# Side-chain replacements in a nanobody against a nuclease

The target is a nuclease, or possibly one domain of it, and the binder is a 121-residue nanobody.

Target sequence: MLEKQIEKYFTDKLKELGCIVWKFTSPGTAGVPDRIVIMPYGKVVFVELKAPNKSPREIQWERIKQLINHSVDVWVISSKDHVELFINEYSKEGDL

Starting nanobody: EVQLVESGGGVVQPGGSLRLSCAASGFTISSYNMYWYRQAAGIERELIARINTGGRLYYVDSVKGRFTISRDNSENTMYLQMNSLRAEDTGLYYCAKSLFKNVLHPEKMIWGQGTLVTVSS

Structure prediction before any mutation:
């Protein structure tokens, strides 16, 4: 499955559920996660999208750890099953 | 030392049942998201089930209703009860511990050695 296929599946499913899905960049700060997801009731989650056979670069791992250390939800998603797990988690939390 | 050891695999007829165990050492199993993955020949490992720190269960569609994940915190052991087994369930079954919540990349997980399940058709 190509990264663009996962990206489209992710974006389409989350927009259907009422989420805002933005590409995320931080000028001057390399390696931030690809996407920020804003859920209907205000939950904000960072997401790194990768093809199944690809790994985040070392700088991207540093950013993921940094966000986690500040108690921010961060996901690394590389399959439709990961997208469905993501949706399930936040639906059960009442954020979707 | 952090370790996961799977057991309970074997050969079973279609429609049969198996119970897999994942014994954890070096960490408290209830403090981490815990996963079952499987790998058929020539295919990447695929997520099949997760139990999170709060005990919430998730199953992929292909196993939903047939497999049950559970955890015994006093034994520091996770289980996968597999019922109504099919030929397509044949594969090497791994348990995994995430290093970081919701990071499902193999590089940031600790894996067991795997236990082989063969469903003969």

The site on the target combines a strand carrying Trp75 and Val76, a helix bearing Trp61, Ile64 and Ile68, and a largely acidic helical face around Leu85. The nanobody's CDR3 loop lies against the strand and the Trp61 helix, while CDR2 meets the acidic face. Numbering is sequential along each chain and follows no antibody scheme.

All structures and outcomes here come from computation, not from measurement. Each candidate is compared with the parent sequence, the best design up to that point.

## Asn102Asp/Leu104Met

The calculation rates Asn102Asp/Leu104Met about level with the parent sequence, which is kept. In CDR3, methionine extends the packing from target His82 to Trp75 and Leu85. Aspartate loses a backbone hydrogen bond to target Val76 and sits near the like charge of Asp73, so gains and costs may cancel.

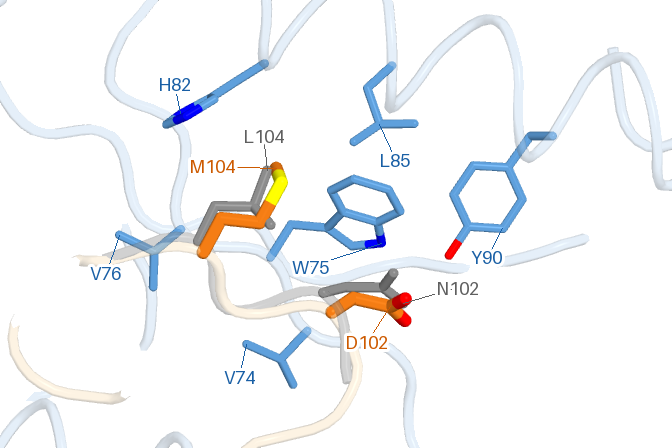
Asn102Asp/Leu104Met near target Trp75, His82 and Leu85, with old side chains gray, new ones orange and target residues blue. Throughout, dashed lines are the polar contacts of just the one model drawn; the text follows the consensus of the predictions, so the two can differ.

## Tyr35Leu/Arg50Gly

Tyr35Leu/Arg50Gly is strongly disfavored. Glycine removes CDR2's packing from position 50 onto target Leu85 and its salt bridge to Glu89, while the CDR1 replacement ends a glancing touch on Leu85. Binder Arg56 also loses its salt bridges. Stripping cover from this helix is a plausible cost, though neither replacement is isolated.

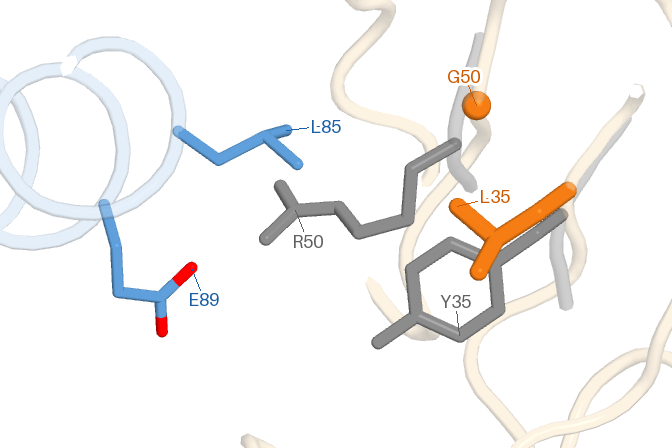
Tyr35Leu/Arg50Gly beside target Leu85 and Glu89.

## Tyr58His/Glu107Arg

The calculation disfavors Tyr58His/Glu107Arg. In CDR2, the smaller ring retains target Glu84 and Leu85 but gives up Asn88. In CDR3, arginine only grazes the target where glutamate hydrogen-bonds to Ser55 and Trp61. Either loss could matter.

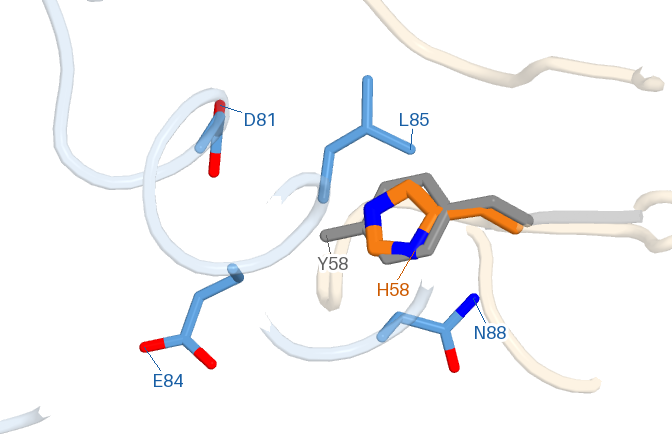
Tyr58His facing target Glu84, Leu85 and Asn88.

## Val103Ile

Val103Ile is favored and enters the parent sequence. Valine in CDR3 rests on target Trp61 and Val76, whereas isoleucine reaches Trp61, Ile64, Ile68 and Trp75. Its extra carbon probably fills the hydrophobic space between helix and strand more fully. Binder Lys101 also gains a salt bridge to target Asp73.

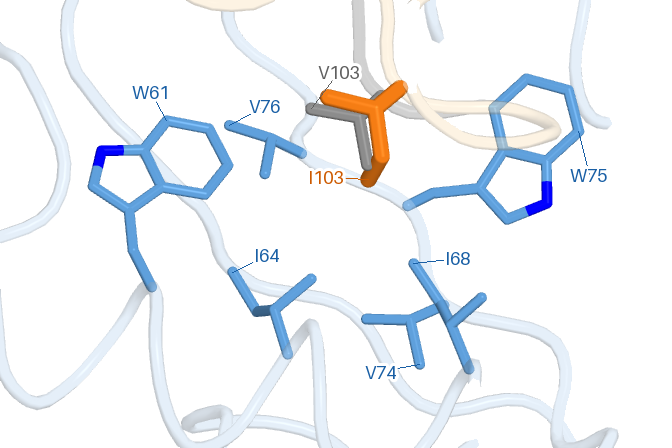
Val103Ile among target Trp61, Ile64, Ile68 and Trp75.

## His105Asp

His105Asp makes little difference and is not retained. Histidine in CDR3 hydrogen-bonds to the backbone of target Lys54 and leans on Ser55, Pro56 and Trp61. Aspartate offers just a hydrogen bond to Ser55, suggesting that the ring's contacts are dispensable.

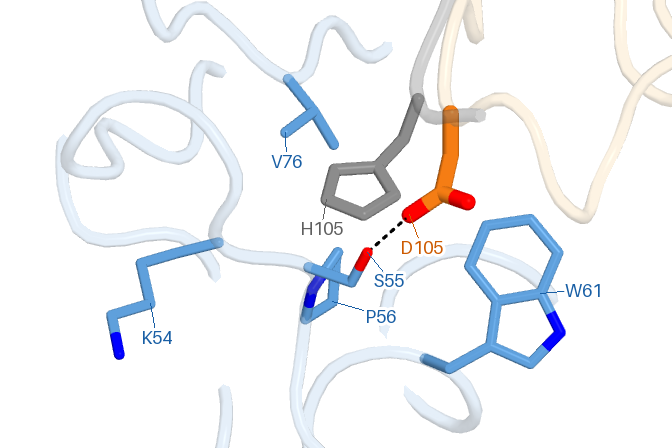
His105Asp near target Lys54, Ser55, Pro56 and Trp61.

## Tyr58Ala/Lys101Val

Tyr58Ala/Lys101Val is heavily disfavored by the calculation. It removes the ring covering target Glu84, Leu85 and Asn88, along with the CDR3 charge paired with target Asp73. The nanobody cannot be placed reliably, so there are no new contacts to interpret.

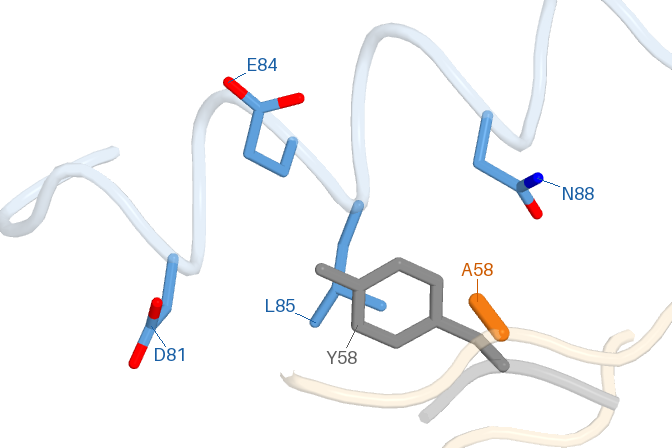
Tyr58Ala with target Asp81, Glu84, Leu85 and Asn88.

## Arg56Tyr/Asn102Lys

The calculation strongly disfavors Arg56Tyr/Asn102Lys. Tyrosine in CDR2 preserves contact with target Lys92, and the new lysine forms salt bridges to target Asp73, Glu89 and Glu93. However, binder Lys101 loses its bridge, and binder Glu107 leaves target Trp61. The new ion pairs may not repay the cost of shedding water, or the loss of arginine may be responsible.

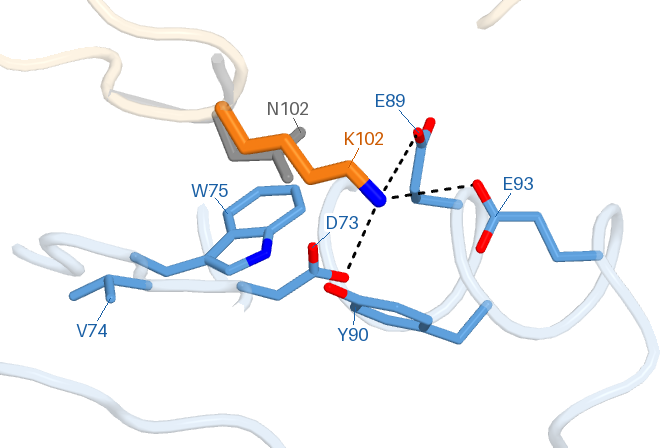
Asn102Lys among target Asp73, Trp75, Glu89 and Glu93.

## Tyr58Glu

Tyr58Glu alone is disfavored by a wide margin. Glutamate touches target Leu85 and hydrogen-bonds to Asn88, but lacks tyrosine's packing against Glu84 and Asn88. Trading a broad ring for a negative charge probably suits this acidic helix poorly.

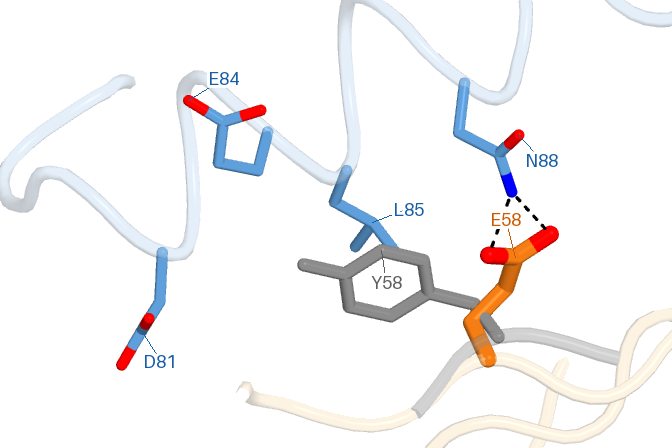
Tyr58Glu beside target Asp81, Glu84, Leu85 and Asn88.

## Asn102Leu/Ile103Met

Asn102Leu/Ile103Met is sharply disfavored. Leucine adds contact with target Asp73 and Glu89, while methionine exchanges target Ile68 and Trp75 for Val76. A flexible, unbranched chain may fit less snugly than isoleucine, but leucine beside acidic groups could also contribute.

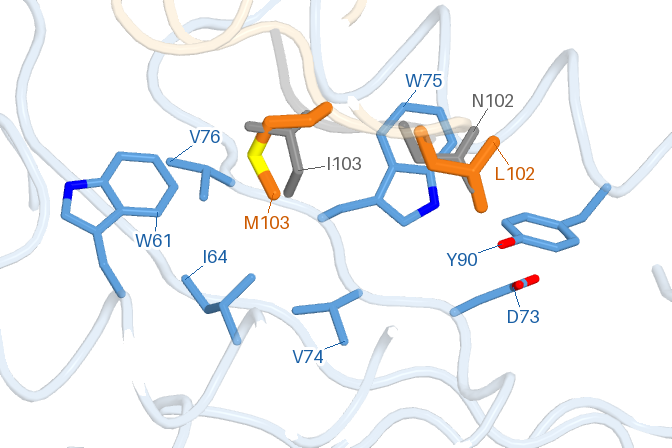
Asn102Leu/Ile103Met near target Trp61, Ile64, Asp73 and Trp75.

## Tyr58Phe/Asn102Tyr

The calculation favors Tyr58Phe/Asn102Tyr, and both replacements carry forward. Phenylalanine still covers target Glu84, Leu85 and Asn88 without a hydroxyl. Where asparagine meets only target Trp75, tyrosine also lies against Asp73 and Glu89 and hydrogen-bonds to the latter, although binder Lys101 loses its salt bridge. A ring with a polar tip plausibly suits this mixed surface, but the credit belongs to the pair.

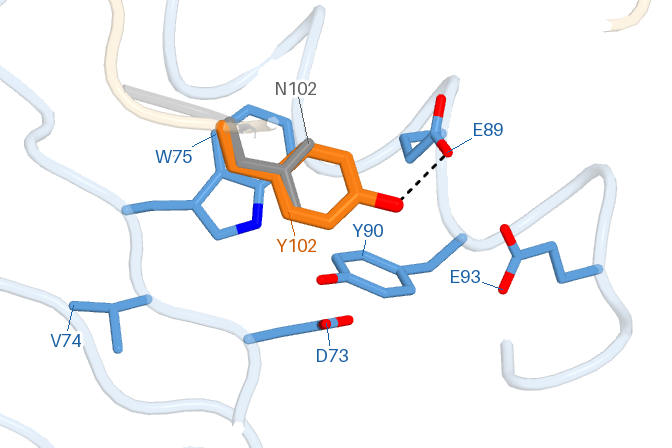
Asn102Tyr beside target Asp73, Trp75 and Glu89.

## Leu104Phe

Leu104Phe is neither favored nor disfavored, so leucine stays. Both side chains contact target Trp75, His82 and Leu85. The added bulk finds no new partner, and neighboring binder residues both gain and lose contacts.

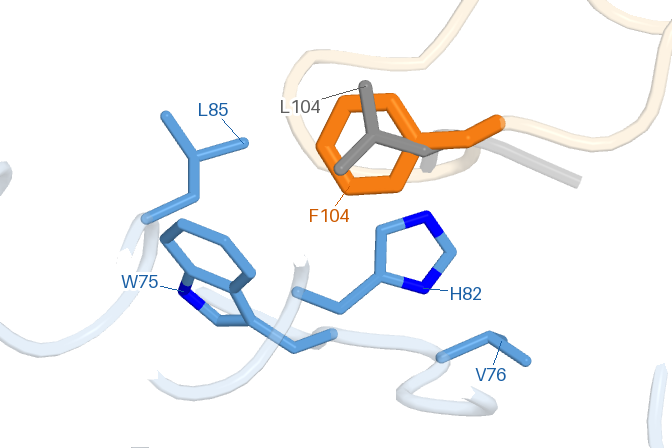
Leu104Phe against target Trp75, His82 and Leu85.

## Leu57Thr

With Leu57Thr the ranking hardly moves, and the parent sequence stands. Either CDR2 residue only brushes target Asn88, consistent with a side chain that has little role at the interface.

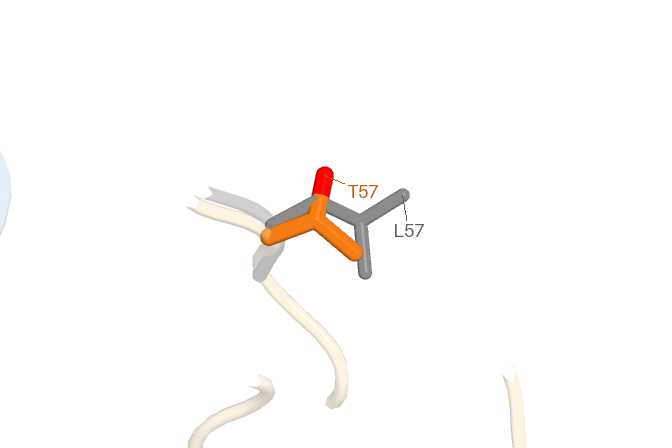
Leu57Thr, with no target residue near enough to draw.

## His105Val

His105Val is favored by the calculation and joins the parent sequence. Valine gives up histidine's contacts with target Lys54, Ser55, Pro56 and Trp61 and settles against Val76. Binder Leu57 gains a backbone hydrogen bond to target Asn88, while binder Glu107 loses target Trp61. A compact nonpolar group may suit the strand, though the contacts alone do not explain the gain.

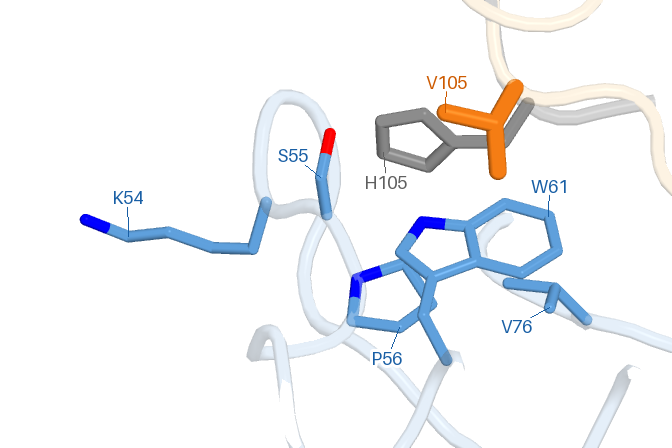
His105Val near target Ser55, Pro56, Trp61 and Val76.

## Leu57Asn

Leu57Asn comes out about even and is set aside. The hydrogen bond to target Asn88 persists, as expected for one made through the binder's backbone.

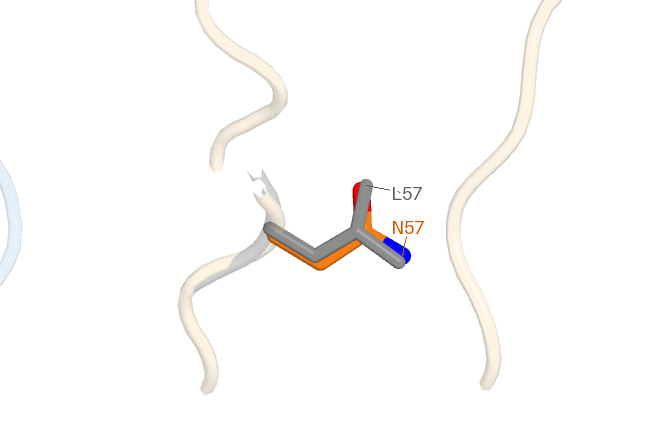
Leu57Asn, with no target residue within drawing range.

## Phe100Met

The calculation is indifferent to Phe100Met, and phenylalanine remains. At this CDR3 position, methionine keeps target Lys65 and Ile68 and adds Trp61, while binder Leu104 loses target His82. An aromatic ring appears unnecessary here.

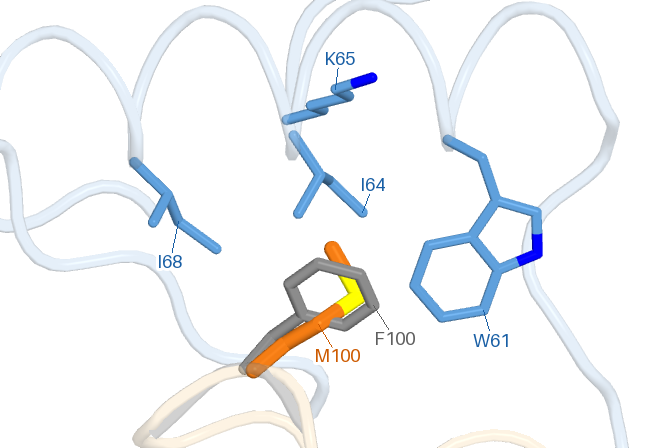
Phe100Met beside target Trp61, Lys65 and Ile68.

## Arg50Val

Arg50Val roughly ties with the parent sequence and is not adopted. Valine still contacts target Leu85 but loses arginine's hydrogen bond to Asn88 and salt bridge to Glu89. Packing may therefore matter more than charge, which would also fit the earlier candidate containing glycine.

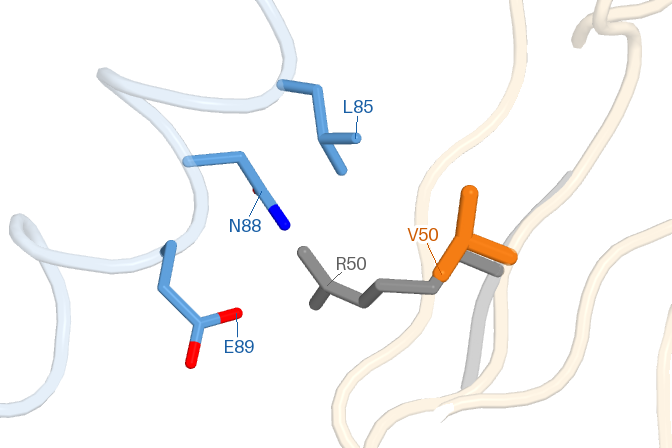
Arg50Val facing target Leu85, Asn88 and Glu89.

## Tyr102Leu/Ile103Pro

Tyr102Leu/Ile103Pro is strongly disfavored. Leucine retains only target Trp75, losing Asp73 and the hydrogen bond to Glu89. Proline keeps target Trp61 and Val76 but misses Ile64 and Trp75. The center of the interface thins at both positions, and proline may also constrain the loop unfavorably.

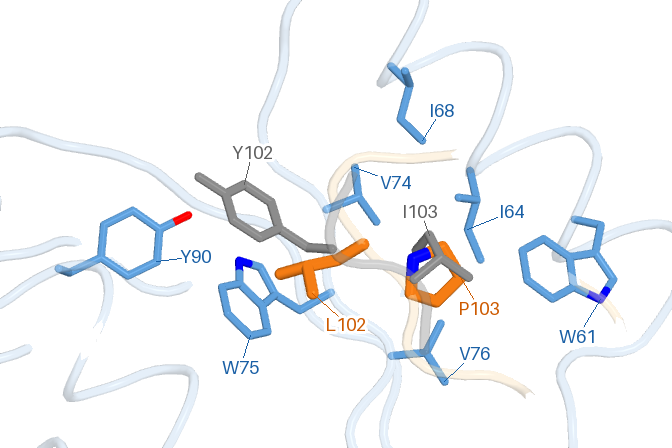
Tyr102Leu/Ile103Pro among target Trp61, Ile64, Trp75 and Val76.

## Lys108Ile

No clear preference emerges for Lys108Ile, so lysine is kept. Both CDR3 side chains rest against target Trp61, suggesting that this contact needs no positive charge.

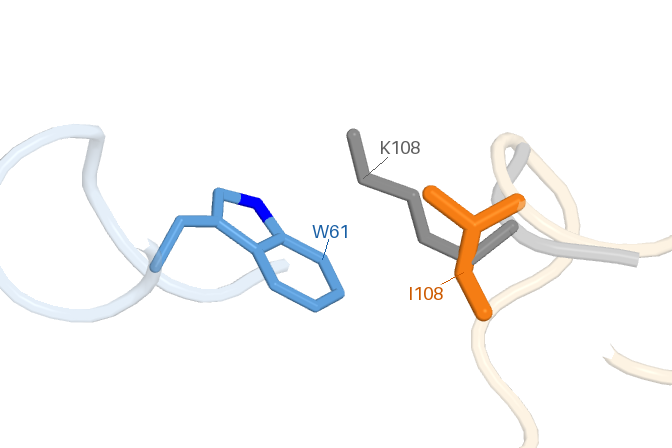
Lys108Ile next to target Trp61.

## Phe100Leu

Phe100Leu is about neutral in the calculation and is not carried forward. Like methionine, leucine maintains contact with target Lys65 and Ile68 and adds Trp61. The position seems to accept several sizeable nonpolar shapes.

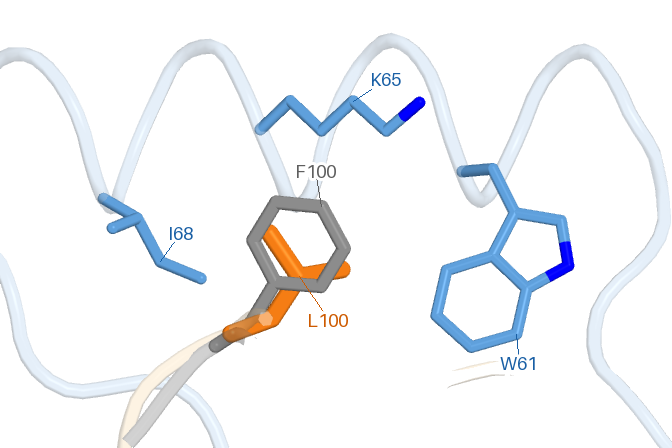
Phe100Leu near target Trp61, Lys65 and Ile68.

## Val103Ile/Tyr58Phe/Asn102Tyr/His105Val

The best design of the series combines these replacements. The calculation strongly favors it over the starting nanobody and predicts its interface with confidence.

Final sequence: EVQLVESGGGVVQPGGSLRLSCAASGFTISSYNMYWYRQAAGIERELIARINTGGRLFYVDSVKGRFTISRDNSENTMYLQMNSLRAEDTGLYYCAKSLFKYILVPEKMIWGQGTLVTVSS

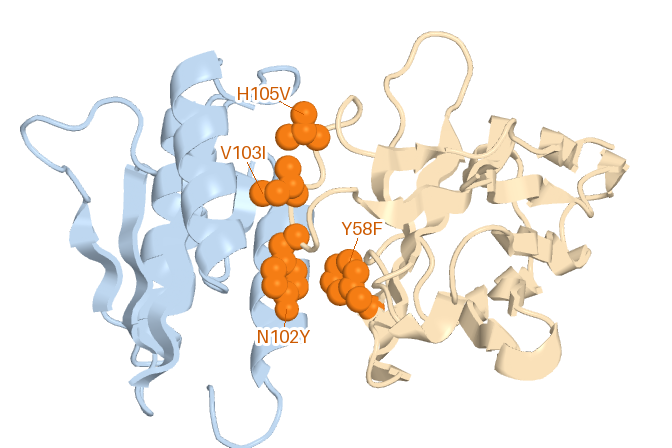
The whole final complex, with the target pale blue, the binder pale orange and side chains that differ from the start as orange spheres.

## What the predictions favor against this target

The predictions favor a CDR3 that fits closely between the target's Trp61 helix and Trp75 strand. Isoleucine is preferred at binder position 103 and compact valine at 105, each supported by a single replacement. Tyrosine at 102, spanning target Trp75 and its acidic neighbors, is favored together with phenylalanine at 58. On the target's acidic helix, the preferred arrangement is a six-membered aromatic ring at binder position 58 and, apparently, a side chain at 50 that reaches target Leu85.

Binder positions 100 and 104 accept the other hydrophobic residues tried, 57 accepts small polar ones, and 108 can lose its charge. The clearest thing to avoid is glutamate at 58. Candidates that shrink that ring, put glycine at 50, place leucine or lysine at 102, or use methionine or proline at 103 are also disfavored, although each carries a second replacement that may share the blame.